Nanobody design against the DNA/RNA-binding protein Alba from Thermoprotei

Target sequence: MSMEESRITIGNKPILDYIVSIAILFNQGVKRIVIRGKGDNISKAVAVYNAIKERMGDAVKLSDVRIGSENRKGKLTSFIEIVIERIM

Starting nanobody (both chains numbered sequentially): QVQLVESGGGLVQAGDSLTLSCAASGRTSGVVQVGWFRQHPGKEREFVASILLIFDETYYADSVKGRFTISRDDVKNMVYLQMNSLKPEDTAVYYCAARSYDPSTGSLPPYSYWGQGTQVTVSS

The predicted pose of the binder on its target:
Amino acid sequence: MSMEESRITIGNKPILDYIVSIAILFNQGVKRIVIRGKGDNISKAVAVYNAIKERMGDAVKLSDVRIGSENRKGKLTSFIEIVIERIM
Amino acid sequence: QVQLVESGGGLVQAGDSLTLSCAASGRTSGVVQVGWFRQHPGKEREFVASILLIFDETYYADSVKGRFTISRDDVKNMVYLQMNSLKPEDTAVYYCAARSYDPSTGSLPPYSYWGQGTQVTVSS
């Protein structure tokens, strides 16, 4: 596990499970977390970010948002990456 | 890896209060959520209350909101369910359950550790 950055890819698990995983990673000393959502999971990635920000407030900073598309077997799939950092 | 033992059940009258305790032992450092569930005779187990330890957040079934309070004591590895204004429909076996983060797989499975249950009986 990298102490500098970790990635959470949003899938079918409940939002609560993702926010618990993010909190555990921060408590283990990870400094930066990338929340990644693709296709139908883009809105869920934003919801996970909102849920973390609601709970952690000023302890977490939104440092970047990346949007784009990936080509997989000739199909473009949209994505979002939401980068958050632990502040103390 | 985590053992849970409930205590504090018993027979009380409607309107009374009762406190259930859940003692956790074993590999408890990974426990992230503790919940109370209950099972009425002939029915499926139903959610009562839970505490998400990392954020100190509590959740309650609608049927117990305002009457029940979940709390914890981290030093003793205890979780409590304070039950006030008890009603005959609260009669059930109450179970403590825990979810533990698995660092070897990086996963948070469903509630997988369960106590033996403690009977609460509320007479009219």
């Amino acid at each position: 596990m990298s102490m500098e950055e970790s990635r959470i890819t949003i899938g079918n698990k409940p939002i609560l499970d993702y926010i618990v995983s993010i909190a555990i990673l921060f408590n283990q000393g990870v400094k930066r977390i990338v929340i990644r959502g693709k296709g139908d999971n883009i809105s869920k990635a934003v919801a996970v970010y909102n849920a973390i920000k609601e709970r952690m407030g000023d302890a977490v900073k939104l440092s970047d948002v990346r949007i784009g598309s990936e080509n997989r077997k000739g199909k473009l799939t949209s994505f979002i990456e939401i980068v958050i950092e632990r502040i103390m | 890896q985590v053992q849970l033992v409930e205590s504090g059940g018993g027979l009380v009258q409607a309107g009374d209060s009762l406190t259930l305790s859940c003692a956790a032992s074993g590999r408890t450092s990974g426990v992230v959520q503790v919940g109370w569930f209950r099972q009425h005779p002939g029915k499926e187990r139903e959610f009562v209350a839970s505490i998400l330890l990392i954020f100190d957040e509590t959740y309650y079934a609608d049927s117990v909101k305002g009457r029940f309070t979940i709390s914890r004591d981290d030093v003793k590895n205890m979780v409590y369910l304070q039950m006030n204004s008890l009603k005959p429909e609260d009669t059930a076996v109450y179970y403590c359950a825990a979810r533990s983060y698995d660092p070897s797989t990086g996963s948070l499975p469903p509630y997988s550790y369960w106590g033996q249950g403690t009977q609460v009986t509320v007479s009219s």

All structures and effects on binding here were computed, not measured by experiment.

The first candidate was V32S+L52F+D56G+S104Y. The binder's V32 had rested against target V20 and I24, and L52 against V20, while D56 and S104 had no steady partners. The predicted effect was much weaker binding. No reliable pose emerged, but a polar serine and a bulky phenylalanine may have fitted the surface around V20 poorly.

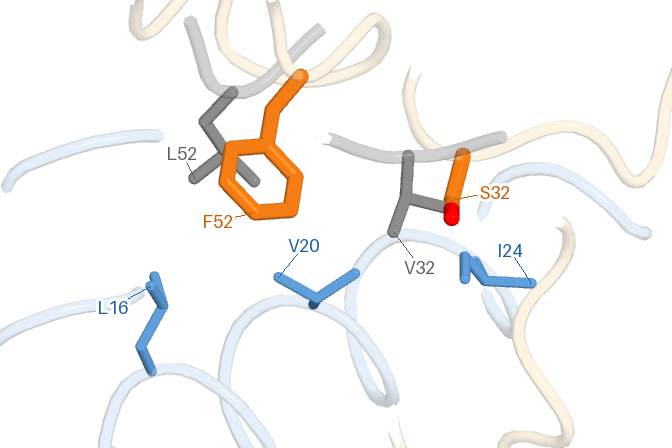
L52F and V32S beside target L16, V20 and I24, with old side chains gray, new ones orange and target residues blue. Only one of the repeated predictions is pictured each time, with dashes for its possible hydrogen bonds; some don't hold up in repeat predictions, and the text doesn't count them.

F55Y+E57R+Y59F+Y101L changed the binder's F55, which lay against target I19, A23, R55 and M56. E57 had formed a salt bridge and Y59 a hydrogen bond with target R55, and Y101 had touched I24. The candidate was likely a major setback. Its placement was uncertain, though losing both polar partners of R55 and facing it with another arginine were plausible costs.

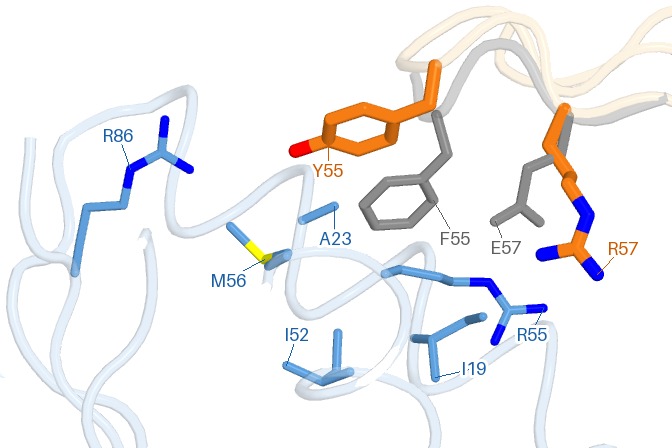
F55Y and E57R overlaid on the parent's pose, near target I19, A23, R55 and M56.

Y101Q replaced only the CDR3 tyrosine lying on target I24. Carrying it, the binder was predicted to attach less firmly. The complex could not be modelled with confidence, but a flexible, polar glutamine probably covered I24 less well than an aromatic ring.

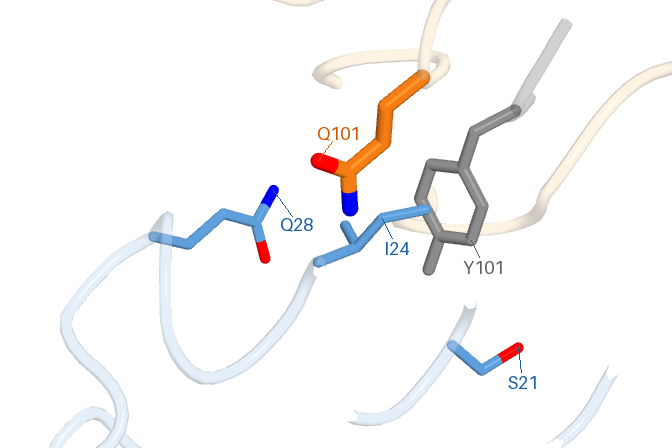
Y101Q near target S21, I24 and Q28.

In I54K+E57M+R99I+L108V, the binder's I54 had contacted target A23, I24 and N27, and L108 had contacted V20. E57 and R99 had formed salt bridges with target R55 and D17, respectively. The target was predicted to be engaged worse than by the parent sequence. No dependable pose resulted, and either the removed charge pairs or a lysine on a largely nonpolar patch could have been responsible.

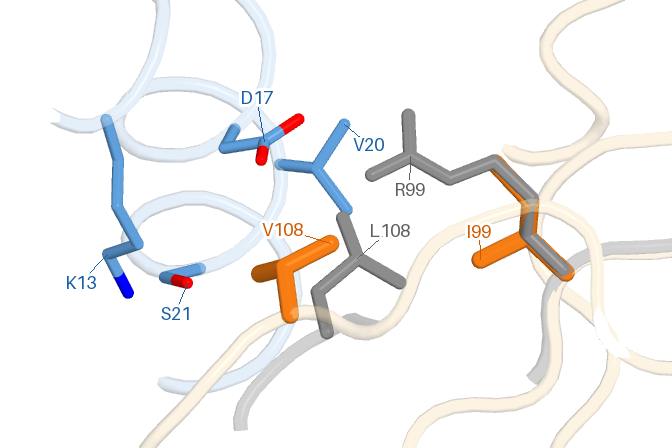
L108V and R99I overlaid on the parent's pose, near target K13, D17, V20 and S21.

Y101F removed the hydroxyl from the binder's ring on target I24. Predicted affinity was about maintained, and the parent sequence was kept. F101 lay against target S21 and I24, suggesting, alongside the glutamine result, that the ring mattered more than the hydroxyl at this stage.

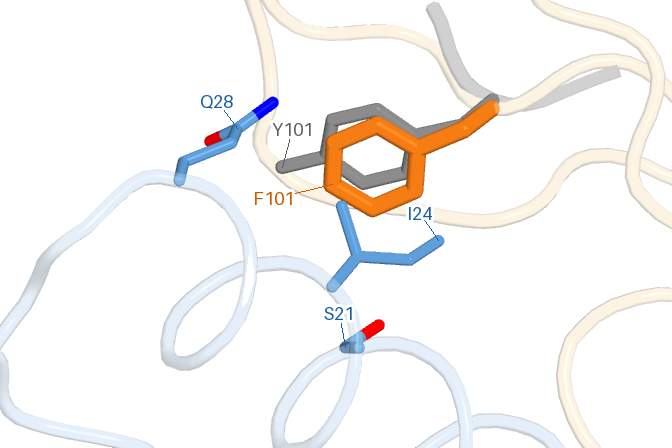
Y101F near target S21, I24 and Q28.

L52I+I54F+Y101M+L108H altered the binder's L52 and L108, both on target V20, along with I54 on A23, I24 and N27, and Y101 on I24. The expected effect was far weaker binding. The model did not settle on a pose, possibly because so much of the surface meeting the target helix was reshaped at once.

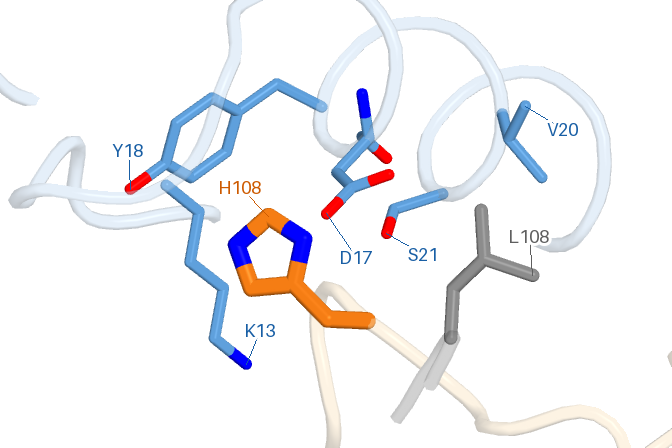
L108H near target D17, V20 and S21.

I54Y+F55E+R99I+L108R replaced the binder's I54 and F55, which flanked target A23, as well as R99, paired with D17, and L108, touching V20. This was likely a large step backward. Without a trustworthy pose the cause was unclear, although burying charges in place of phenylalanine and leucine would usually be costly.

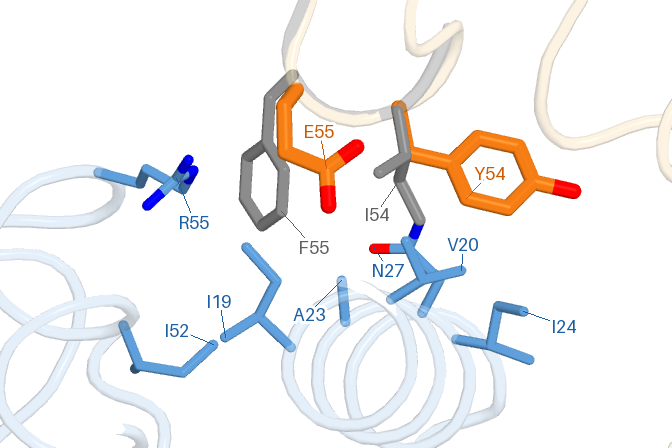
I54Y and F55E overlaid on the parent's pose, near target I19, A23, I24 and R55.

I54L moved the branch point of the binder side chain touching target A23, I24 and N27. With it, the binder was predicted to attach more firmly, and this became the parent sequence. L54 rested on target V20 instead, and the binder's Y101 gained contact with V20 as L108 lost it. The benefit may have come from this wider resettling around the helix.

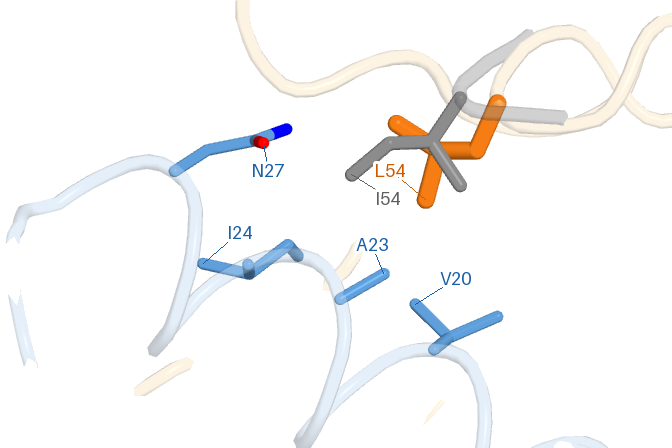
I54L among target V20, A23, I24 and N27.

Next came L54F+Y101F+T105L+L108I. The binder's L54 had touched target V20, and Y101 had covered V20, S21 and I24 while hydrogen bonding to S21. T105 had a backbone hydrogen bond to target K13, and L108 had one to D17 and leaned on L16. Modelled engagement was far worse than with the parent sequence. No clear pose was found. Y101F had been tolerated earlier, so the other mutations were suspects, though it now also removed a hydrogen bond.

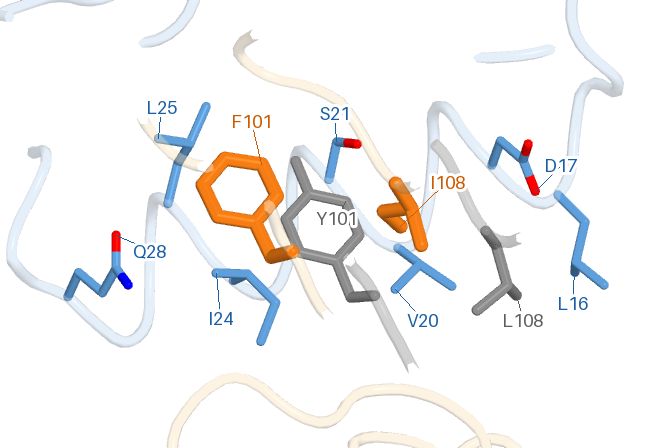
Y101F and L108I near target L16, D17, V20, S21 and I24.

L52V shortened a binder leucine that by then sat against target L16. Predicted affinity decreased. V52 still reached L16, but the binder's L54 shifted from target V20 to A23, and Y101 lost its V20 contact and its hydrogen bond to S21. Those losses apparently outweighed a new contact from Y59 to target L16 and a restored salt bridge from R99 to D17.

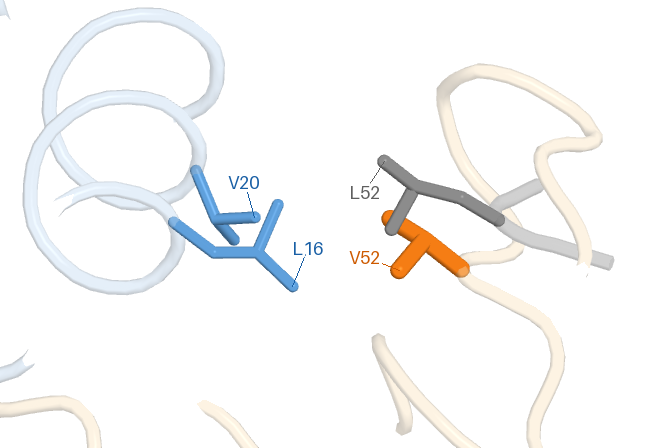
L52V beside target L16 and V20.

L54I+Y59R+G106E+P109N changed the binder's L54, on target V20, and Y59, which only grazed target R55. G106 had made backbone hydrogen bonds to target K13 and S21, and P109 had no steady partner. The predicted effect was much stronger binding, and the candidate became the parent sequence. I54 returned to target A23 and I24, E106 kept the backbone bonds, and L108 gained contacts with D17 and V20. The binder's V32 drew away from V20, E57 retained only its salt bridge to target R55, and N109 stayed unengaged. Better seating of CDR3 may have helped, but no mutation could be credited alone, and R59 even brought a like charge near target R55.

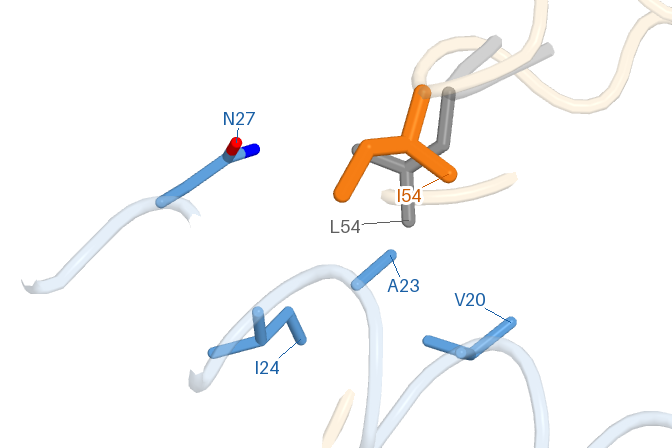
L54I among target V20, A23, I24 and N27.

L52G+F55T+E57K+S107A affected the binder's L52 on target L16, F55 on I19, A23, R55 and M56, and E57, the salt-bridge partner of R55. S107 had only brushed target K13 and D17. The candidate was likely a severe setback. Its pose was unresolved, but CDR2 had given up much nonpolar surface and reversed a complementary charge.

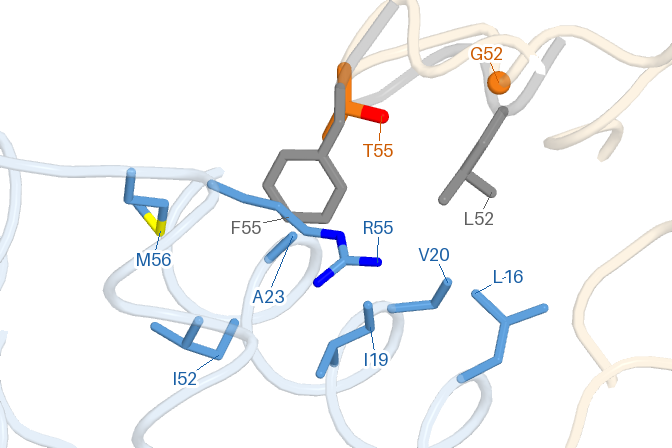
F55T and L52G overlaid on the parent's pose, near target L16, I19, A23 and R55.

L108F enlarged a binder residue that nestled against target L16, D17 and V20 and made a backbone hydrogen bond to D17. The binder was predicted to attach far less firmly. F108 still touched D17 and V20 but lost L16 and the hydrogen bond. Although V32 regained target V20, Y101 lost both that contact and its bond to S21, suggesting that the ring was too large and displaced CDR3.

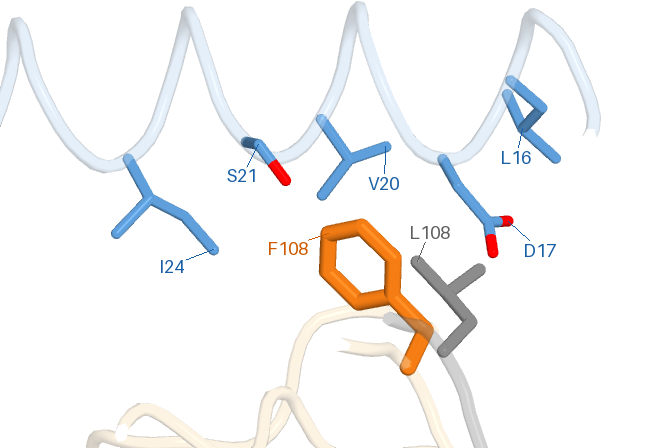
L108F near target L16, D17, V20 and S21.

E57P+Y101N+E106Y+S107R replaced the binder's E57, paired with target R55, and Y101, spread over V20, S21 and I24. E106 had bonded through its backbone to target K13 and S21, and S107 had skimmed K13 and D17. Predicted engagement was much poorer than with the parent sequence. The binder could not be placed reliably, and losing the ring at 101 and the salt bridge may both have contributed.

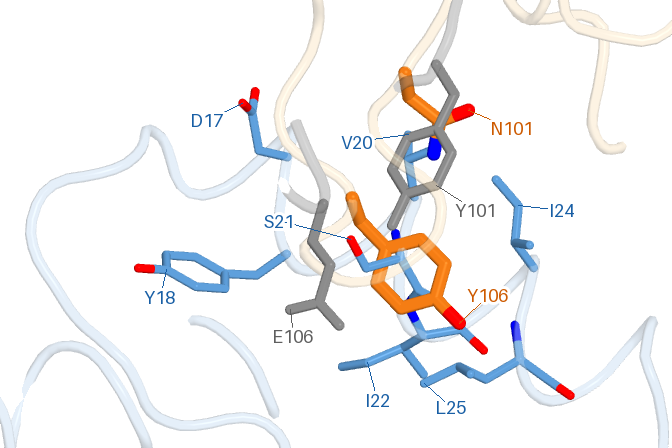
E106Y and Y101N overlaid on the parent's pose, near target V20, S21 and I24.

In I54A+R59T+R99H+S107T, the binder's I54 had lain on target A23 and I24, and R59 near target R55. R99 had made only glancing contact with target L16, as had S107 with K13 and D17. Computed affinity decreased sharply. No convincing pose emerged, though alanine may have been too small to cover A23 and I24.

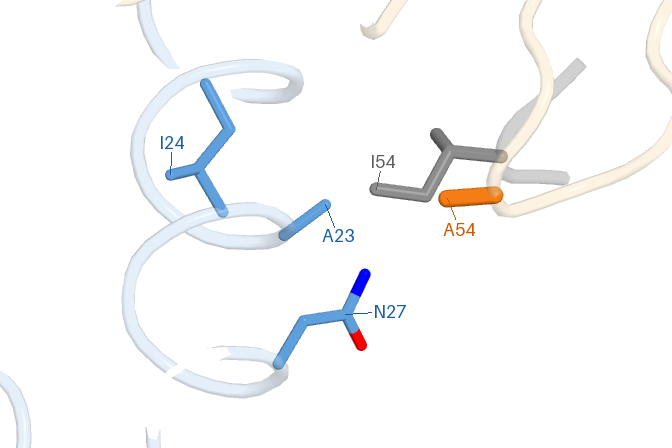
I54A near target A23, I24 and N27.

G30S+S100V+S104L+E106G changed three binder residues without steady contacts, plus E106, with its backbone bonds to target K13 and S21. Predicted binding was neither stronger nor weaker, and the parent sequence stayed. G106 kept those bonds and the others remained unengaged, suggesting that the glutamate side chain was dispensable.

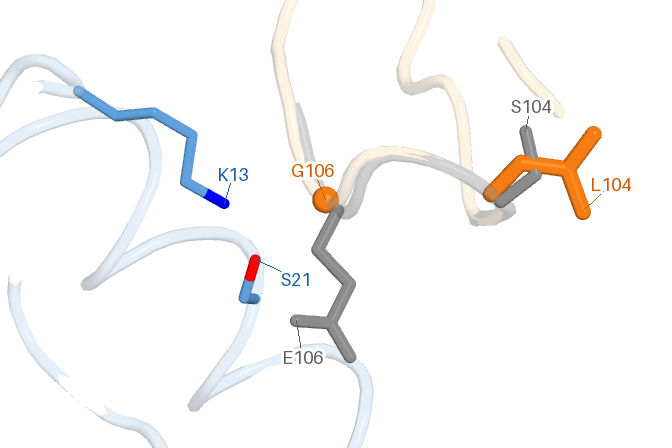
E106G and S104L with target K13 and S21.

G30S+L52V+D56N+S104L combined changes at the binder's L52, on target L16, and at three positions with no lasting partners. It was likely an improvement and became the parent sequence. V52 kept L16, the other new residues stayed unengaged, and the binder's F55 gained contacts with target V20 and I52. The smaller valine may have let F55 settle closer, but L52V alone had been unfavorable in an earlier parent, so any benefit depended on context. D56N could also have contributed.

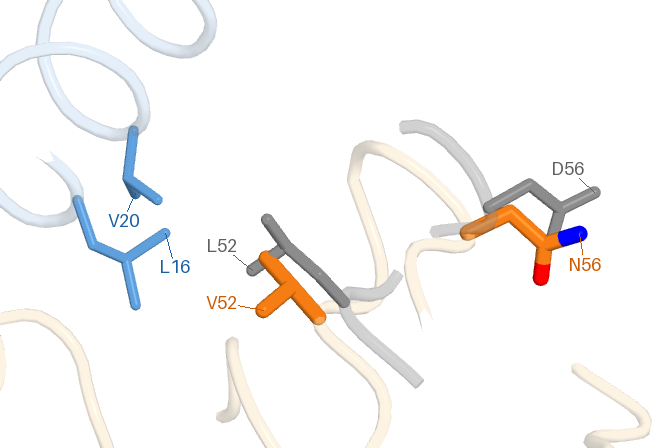
L52V and D56N with target L16 and V20.

I54M+F55Y+T105V+S107G altered the binder's I54, on target A23 and I24, and F55, set among I19, V20, A23, I52 and R55. T105 had a backbone bond to target K13, and S107 lightly touched K13 and D17. The binder was expected to attach much less firmly. Its pose was uncertain, but a hydroxyl at position 55 may have suited those mostly nonpolar surroundings poorly.

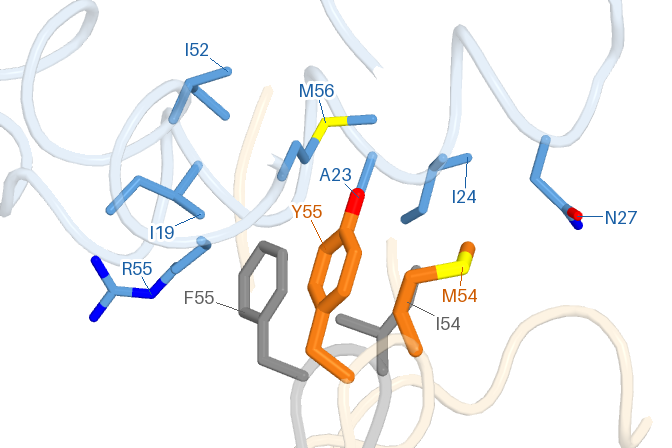
F55Y and I54M near target I19, A23, I24, I52 and R55.

V32Y+Q33L+Y101R+S107Y replaced the binder's Y101, on target V20, S21 and I24, and three marginal contacts: V32 with V20 and I24, Q33 with L16, and S107 with K13 and D17. The target was predicted to be engaged far worse than by the parent sequence. No dependable pose was obtained. Arginine may have been a poor substitute for the ring, or the added tyrosines may have crowded the interface.

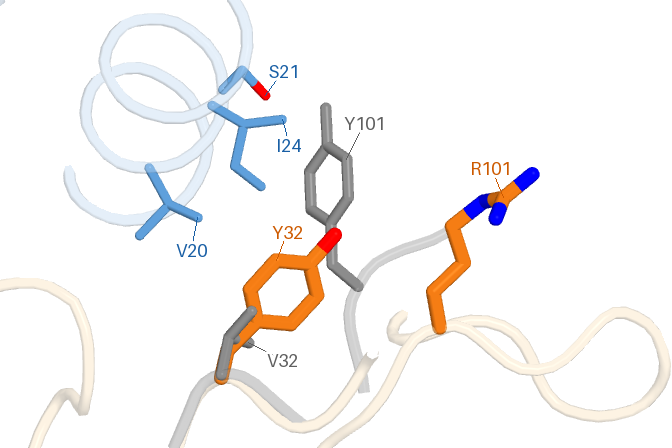
Y101R and V32Y overlaid on the parent's pose, near target V20, S21 and I24.

The best design carried G30S+L52V+D56N+Y59R+S104L+G106E+P109N, with position 54 back at isoleucine. It had a confidently modelled interface and was predicted to bind far better than the starting nanobody.

Final sequence: QVQLVESGGGLVQAGDSLTLSCAASGRTSSVVQVGWFRQHPGKEREFVASIVLIFNETRYADSVKGRFTISRDDVKNMVYLQMNSLKPEDTAVYYCAARSYDPLTESLNPYSYWGQGTQVTVSS

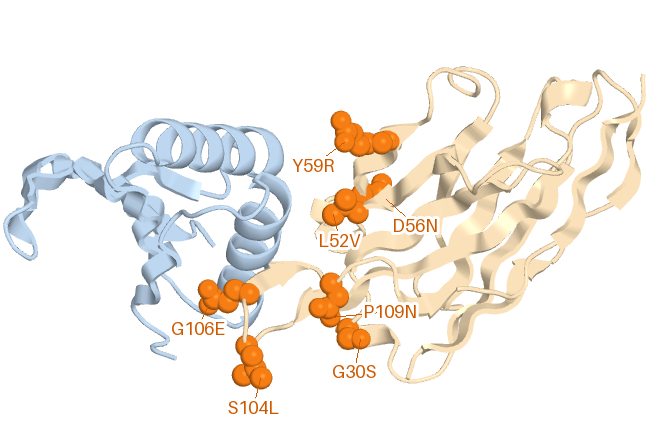
The final complex, with the target pale blue, the binder pale orange and side chains differing from the start as orange spheres.

Overall, the predictions favored close nonpolar cover of the target helix from L16 to I24. In the binder's CDR2, that meant valine or leucine at 52, depending on context, against target L16, isoleucine or leucine at 54, and phenylalanine at 55 among target I19, V20, A23, I52 and R55. An acidic residue at binder position 57 complemented target R55. In CDR3, they favored an aromatic ring at 101 over target V20, S21 and I24, and leucine at 108 against L16, D17 and V20. Backbone hydrogen bonds from binder positions 105, 106 and 108 to target K13, S21 and D17 completed the interface, with either glycine or glutamate accepted at 106.

The clearest things to avoid were phenylalanine at binder position 108 and glutamine at 101. The predictions also disfavored candidates that put charges at 54, 55, 101 or 108 or removed the acid at 57, although those mutations were only tested in combination.